User: The target is a bacterial XdhC-CoxI domain-containing protein: MRETLAILETLEKLKSKGEKAALATVVRTAGSTYRKEGAKMLISEKGETVGSISAGCLEADVLEIVPNVIQSGEPKLLRYDNTAPEDVIWGLGLGCNGVVEVFVESVE

The starting nanobody is: EVQLVESGGGLVQAGESLRLSCAASGSIAYFQAAGWYRQPPGKQREGVAAIAYNGDTAYAESVKGRFAISKANAKNTVYLQMNSLRPEDTAVYYCKVRRRRRDYWGQGTQVTVSS

This is the structural model for those sequences.
Amino acid sequence: MRETLAILETLEKLKSKGEKAALATVVRTAGSTYRKEGAKMLISEKGETVGSISAGCLEADVLEIVPNVIQSGEPKLLRYDNTAPEDVIWGLGLGCNGVVEVFVESVE
Amino acid sequence: EVQLVESGGGLVQAGESLRLSCAASGSIAYFQAAGWYRQPPGKQREGVAAIAYNGDTAYAESVKGRFAISKANAKNTVYLQMNSLRPEDTAVYYCKVRRRRRDYWGQGTQVTVSS
């Protein structure tokens, strides 16, 4: 729960500065995943992050789309599938197994 | 679209070292992960090493302690340092990256280790 408090504190700080942000939420998982449904990561428009949604293998993709989500105001639902046999070293080795769906939305 | 070019392969004696490079046509700051794979003669391609966006690494058991993967975002390059090479490490080595949920492969570089 300290992660949730840190996200809320960061949101208040960003709002006081007028800085925009996006929130990524794990909304569905299947298989053996690092994080479960409800896991969150806050991303400021300047690239500051609080929280996590994976062991490191999904964050880059989410960070890349955040500017578009903030600018457009349109959320994105992303699906990541790390169950392919050739991806064993990535999934099991990097701790990013299974299927994860992440909802990315702008926050005011 | 990501283009990858491997280099650094060659013929070496057992026990020697090689460093492979994989140069990307764009920024690697947003790669979800990058990895090295190899295809030994007459065998299926197998994963060798991987590095995630946050720098975490993973290795096949056969290369742990001998190989090290790294990346330099400023140079848009992924590296594989291969130490204590053995004849069974002989293979075509391929770089793979994943970005925007898509995989991109390099053309491969030959590594041959003679006994």

Where do they meet?

Advisor: Numbering runs sequentially along each chain, not by an antibody scheme. One part of the target site is acidic: Glu59, Asp61 and Glu64, on a helix following the Ala55 to Leu58 loop. Another combines Glu86 and Asp87 with hydrophobic Ile89, Trp90 and Leu94, and the strand bearing Tyr80 also contributes. The nanobody brings an arginine-rich CDR3. All structures and outcomes here are computed, and none is backed by experiment.

User: What do Y53E and D56E do in the first step?

Advisor: The pair ranks lower than the start and has no reliable pose. In CDR2, Tyr53 lies against target Glu59, Ala60 and Leu63, while Asp56 only grazes target Ala55 and Leu94. Replacing the ring with a carboxylate probably costs packing and repels the acidic helix.

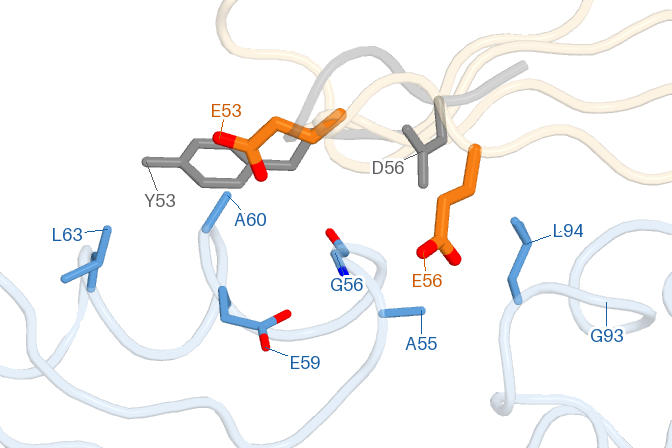
Y53E and D56E near target Ala55, Glu59, Ala60, Leu63 and Leu94, with old side chains gray, new ones orange and target residues blue. Dashes in these pictures mark polar contacts in a single prediction; the text counts only contacts that most of the models share.

User: What about A29Y, A33S and A58T?

Advisor: They underperform in silico, with no dependable placement. Binder Ala29 has no steady contact, but Ala33 rests on target Trp90, and Ala58 on target Gly93 and Leu94. Hydroxyl groups may suit those nonpolar surfaces poorly.

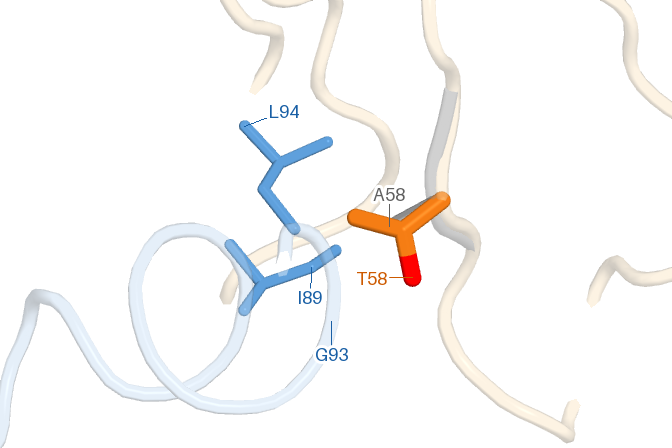
A58T, laid onto the earlier design's pose, by target Ile89, Gly93 and Leu94.

User: And A33M with D56E?

Advisor: This ranks far higher and becomes the running best. In CDR1, Ala33 reaches only target Trp90, whereas Met33 also meets Cys57 and Leu94, plausibly filling hydrophobic space between them. Binder Arg101 gains packing on target Asp61. Glu56 stays as peripheral as Asp56, so methionine is the likelier cause, though it isn't tested alone.

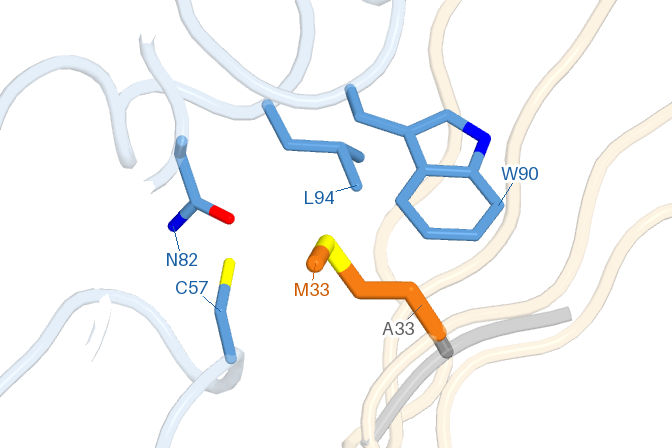
A33M among target Cys57, Asn82, Trp90 and Leu94.

User: How do Y30H, Y53D and R99A fare?

Advisor: They are predicted to bind worse than the running best. Tyr30 covers target Ala60, Leu63 and Glu64, but His30 only brushes Ala60 and Glu64. Asp53 keeps just the Ala60 contact, and Ala99 loses arginine's salt bridge to Glu64. All three loosen the modelled hold on the same helix.

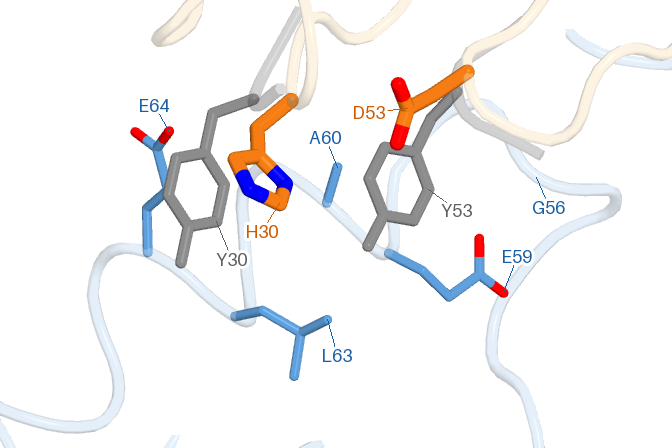
Y53D and Y30H facing target Glu59, Ala60, Leu63 and Glu64.

User: What happens with M33A and R101G?

Advisor: The ranking falls much lower, and the pose becomes uncertain. Alanine gives up Met33's extra reach, while glycine removes Arg101's salt bridge to target Asp61 and its packing on Tyr80. The start holds a pose with Ala33, which suggests that losing the arginine matters too.

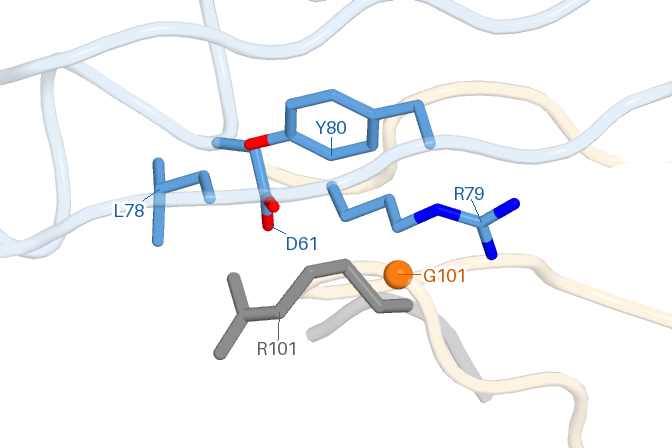
R101G beside target Asp61, Leu78, Arg79 and Tyr80.

User: What about Y30F and T57L?

Advisor: They are predicted to be harmless, ranking about level, and are not kept. Phe30 covers target Ala60, Leu63 and Glu64 as tyrosine does, so the hydroxyl seems dispensable. Binder position 57 just skims target Leu94 with either side chain.

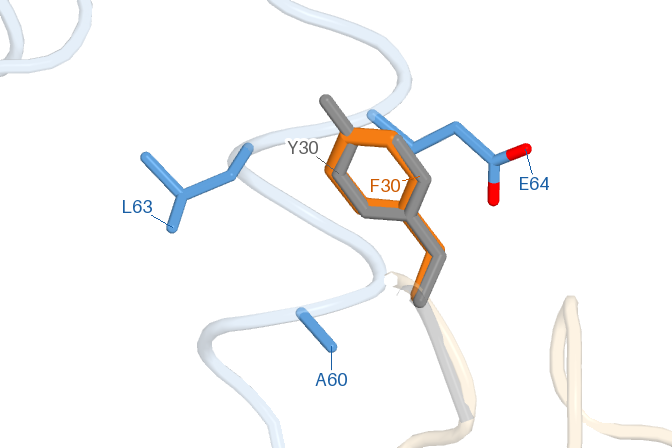
Y30F against target Ala60, Leu63 and Glu64.

User: And Y59D with R98E?

Advisor: That pair is predicted to be very harmful, leaving no trustworthy pose. Binder Tyr59 hardly meets target Ile89, but Arg98 hydrogen-bonds to target Asn82 and the Asp81 backbone, pairs with Asp87 and leans on Trp90. Reversing its charge probably turns attraction into repulsion.

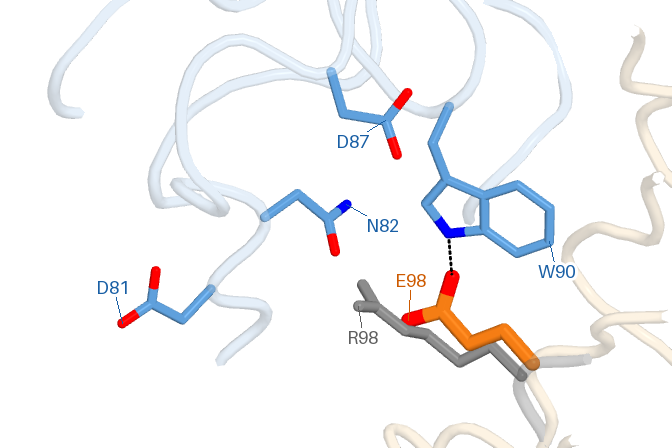
R98E near target Asp81, Asn82, Asp87 and Trp90.

User: How about Y53N and R101L?

Advisor: The variant underperforms badly in silico and cannot be placed with confidence. Asparagine lacks the broad ring that Tyr53 lays on the target helix. Leucine might still pack on target Tyr80, but it cannot replace Arg101's salt bridge with Asp61. Either loss could be responsible.

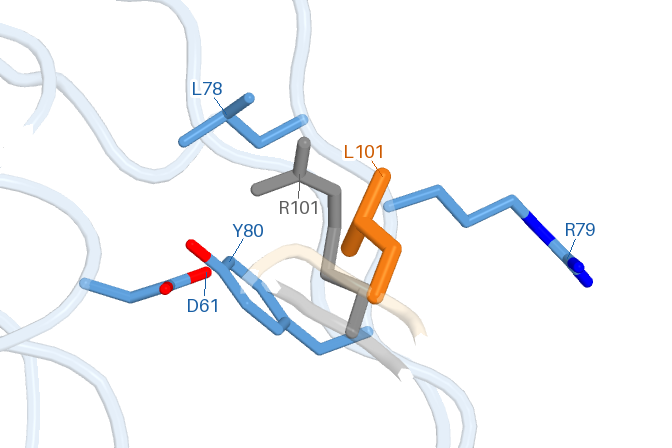
R101L by target Asp61, Leu78, Arg79 and Tyr80.

User: What if Y30F and T57L come with K96R?

Advisor: Together they rank higher, and all three enter the running best. Phe30 keeps tyrosine's contacts and Leu57 stays marginal. Since those two alone change little, the gain points to K96R in CDR3. Like lysine, Arg96 pairs with target Asp87 and packs on Trp90, but its guanidinium also hydrogen-bonds to the Glu86 backbone. Framework Tyr37 shifts its hydrogen bond from Asp87 to that backbone too.

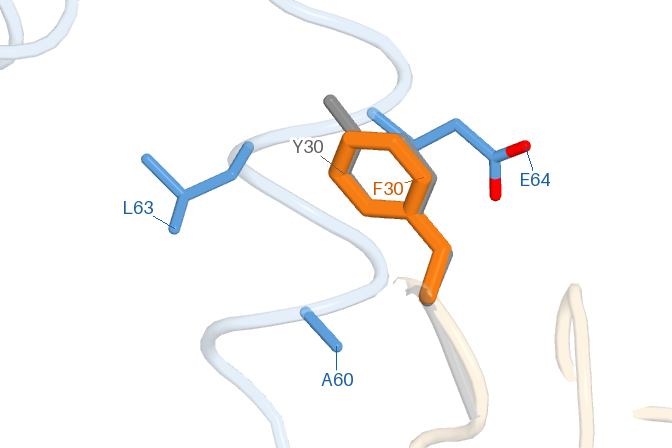
Y30F alongside target Ala60, Leu63 and Glu64.

User: What do Y53F, N54Q and R96H do?

Advisor: Predicted binding is far worse. Phe53 preserves tyrosine's packing, so suspicion falls on the others. Gln54 loses Asn54's hydrogen bond to the target Ala55 backbone. His96, shorter and mostly neutral, keeps none of arginine's contacts, and framework Arg45 loses its salt bridge with target Glu86.

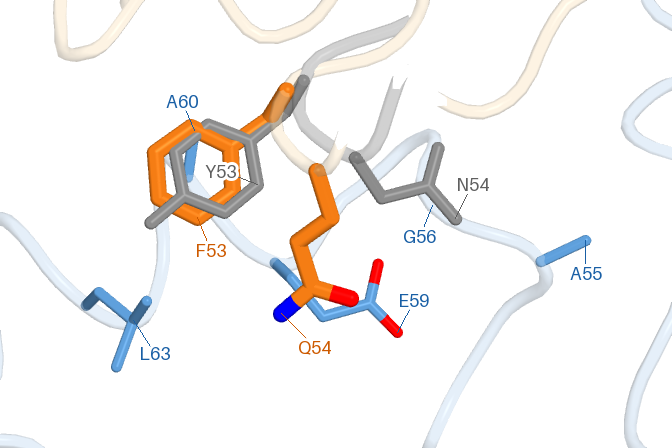
Y53F and N54Q near target Ala55, Gly56, Glu59, Ala60 and Leu63.

User: And M33A with R98Q?

Advisor: They rank far lower, with no settled pose. Ala33 cannot span target Cys57, Trp90 and Leu94. Gln98 can offer hydrogen bonds but has no charge for target Asp87. Both original side chains touch Trp90, so that patch probably suffers twice.

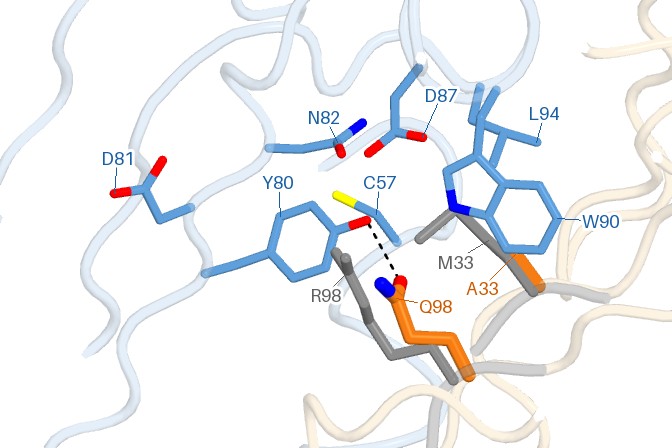
R98Q and M33A around target Cys57, Asn82, Asp87, Trp90 and Leu94.

User: What about F30M and Y59E?

Advisor: This pair outperforms the running best in silico and is carried forward. Met30 keeps target Ala60 and Glu64 but lets go of Leu63. Binder Glu59, like tyrosine, scarcely reaches target Ile89. Binder Ala52 gains target Gly56, while Met33 and Ala58 lose target Leu94. These contacts don't explain the improvement.

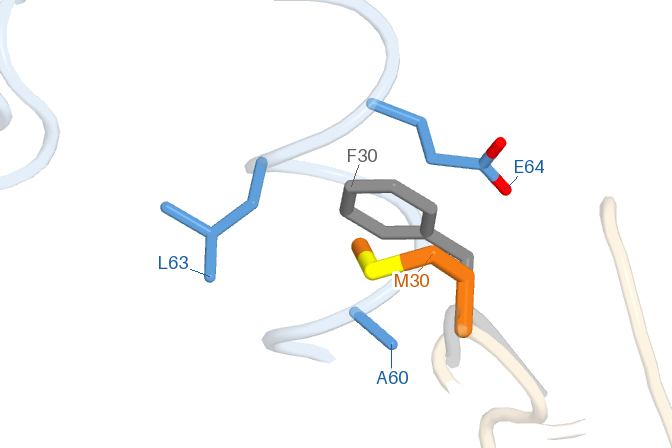
F30M next to target Ala60, Leu63 and Glu64.

User: How do Q32F, N54V and R100N fare?

Advisor: They are predicted to be strongly harmful. Gln32 and Asn54 hydrogen-bond to the target backbone at Cys57 and Ala55 respectively. Their nonpolar replacements cannot, and only graze that loop. Asn100 reduces a salt bridge with target Glu64 to a hydrogen bond, and binder Met30 loses its packing on the helix.

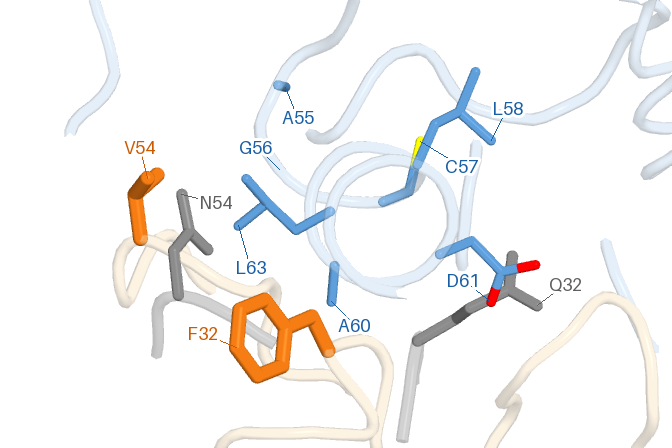
Q32F and N54V by target Ala55, Gly56, Cys57 and Asp61.

User: And Y53K, R96T and R98N?

Advisor: The set ranks much lower, and no credible pose emerges. Both arginines form salt bridges with target Asp87, which short, neutral threonine and asparagine cannot do. Lys53 might complement target Glu59, but it sacrifices the ring, and its own effect cannot be separated.

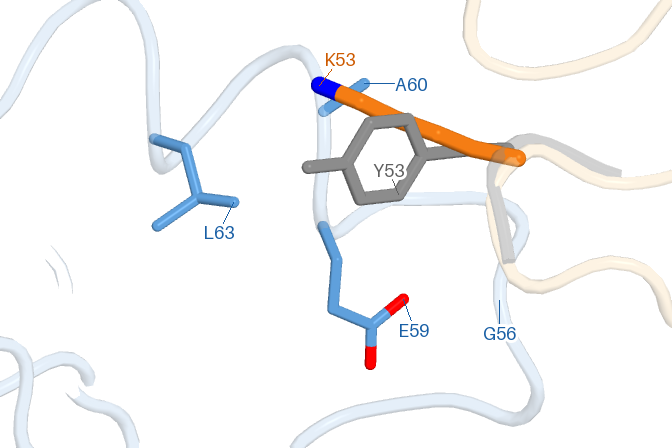
Y53K, laid onto the earlier design's pose, near target Gly56, Glu59, Ala60 and Leu63.

User: What about F31L, Q32Y and A50N?

Advisor: In silico they underperform heavily, without a clear pose. Binder Phe31 is marginal, just brushing target Ala60. Tyr32 replaces the amide that bonds to the target Cys57 backbone, and Asn50 puts a larger, polar group where alanine fits against target Ile89 and Trp90. Those two are the likelier problems.

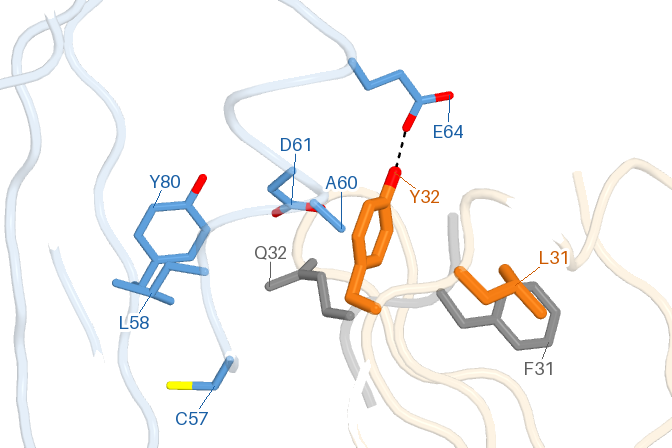
Q32Y and F31L near target Cys57, Ala60, Asp61 and Glu64.

User: What happens with F31Y, I51V and R99I?

Advisor: They are predicted to bind worse. Binder position 31 still only grazes target Ala60, and position 51 has no steady contact either way. Ile99 loses the salt bridge to target Glu64, as alanine does there. That is the probable cost, despite added CDR2 packing on target Gly56, Leu92 and Leu94.

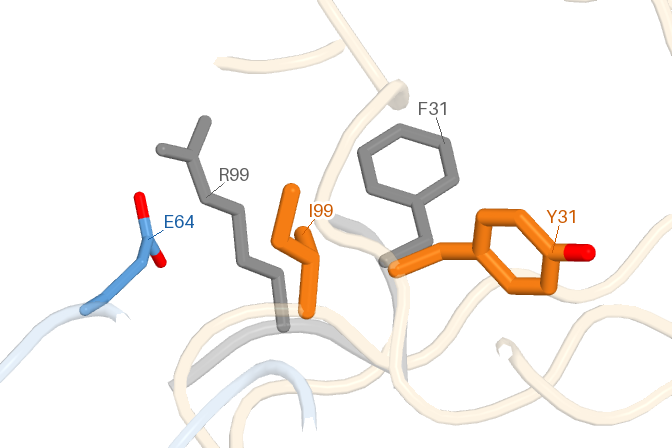
F31Y and R99I with target Glu64.

User: And G35E with A58W?

Advisor: The result ranks far lower. Glu35 adds a hydrogen bond and packing to target Trp90, where glycine has no contact, and Trp58 meets target Ile89 and Gly93 just as alanine does. However, binder Tyr37 loses packing on target Glu86, and Ala50 on Ile89. Extra bulk or a partly buried charge may disturb the fit.

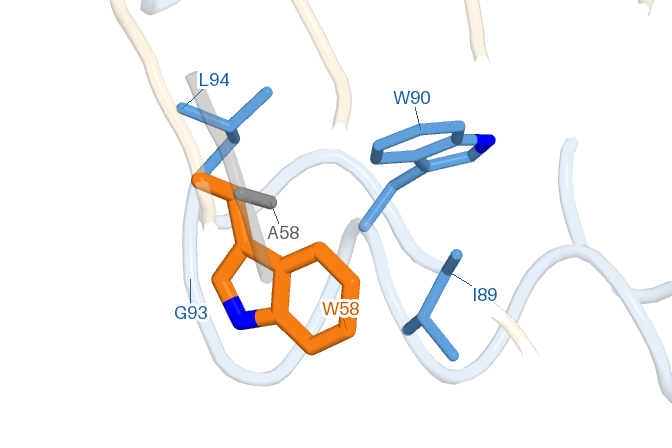
A58W against target Ile89, Trp90, Gly93 and Leu94.

User: How about N54R, E59F and R100F?

Advisor: This combination is predicted to bind much worse. Arg54 gains a salt bridge with target Glu59 but forfeits the Ala55 backbone bond. Phe100 packs on target Glu64 without complementing its charge, and binder Phe59 stays peripheral. The new ion pair apparently fails to offset the losses.

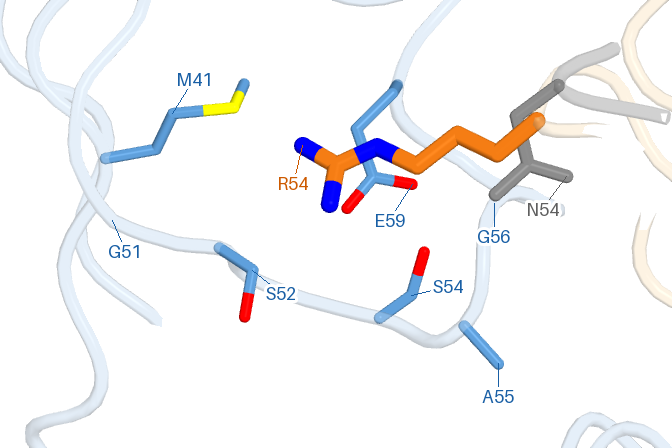
N54R near target Ala55, Gly56 and Glu59.

User: What do E59M and R100Y do?

Advisor: They underperform by a wide margin in silico, and the pose is no longer reliable. Binder Glu59 has almost no contact to lose, whereas Tyr100 cannot keep arginine's salt bridge to target Glu64. That seems the likelier cause, although both mutations remove a charge.

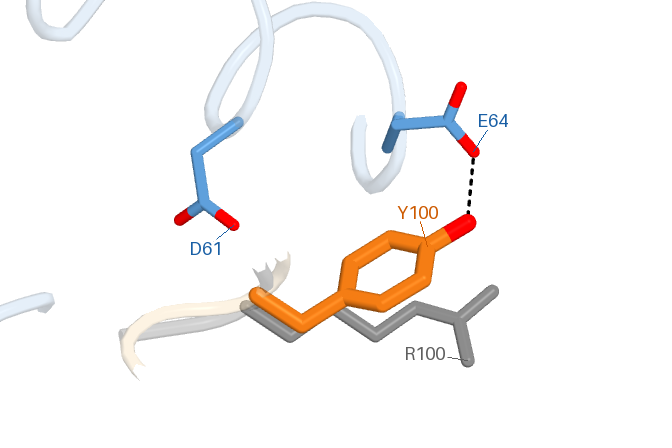
R100Y beside target Asp61 and Glu64.

User: Which design is best overall?

Advisor: The one carrying Y30M, A33M, D56E, T57L, Y59E and K96R. It ranks far higher than the start, and its predicted interface is moderately confident.

Its sequence is: EVQLVESGGGLVQAGESLRLSCAASGSIAMFQMAGWYRQPPGKQREGVAAIAYNGELAEAESVKGRFAISKANAKNTVYLQMNSLRPEDTAVYYCRVRRRRRDYWGQGTQVTVSS

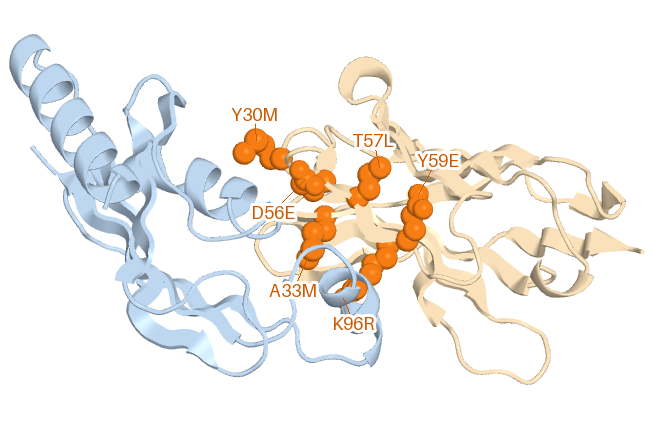
The final complex, with the target pale blue, the binder pale orange and side chains that differ from the start as orange spheres.

User: So what does this target want from a binder?

Advisor: The predictions favor positive charge along CDR3: Arg96 and Arg98 for target Asp87, Arg99 and Arg100 for Glu64, and Arg101 for Asp61. At binder position 96, arginine is preferred to lysine. Framework Tyr37 and Arg45 add contacts with target Glu86.

For packing, they favor methionine at binder position 33 against target Cys57 and Trp90, small alanines at 50 and 58 by target Ile89, a ring at 53 on the helix, and methionine, phenylalanine or tyrosine at 30. Binder Gln32 and Asn54 supply amides for the target loop's backbone. Binder positions 56, 57 and 59 contribute little direct contact.

The predictions argue against removing those arginines or amides, putting charged or small polar residues at 53, and crowding the surface around target Ile89 and Trp90. Most of these preferences are inferred from mutations made together, so their individual weights remain uncertain.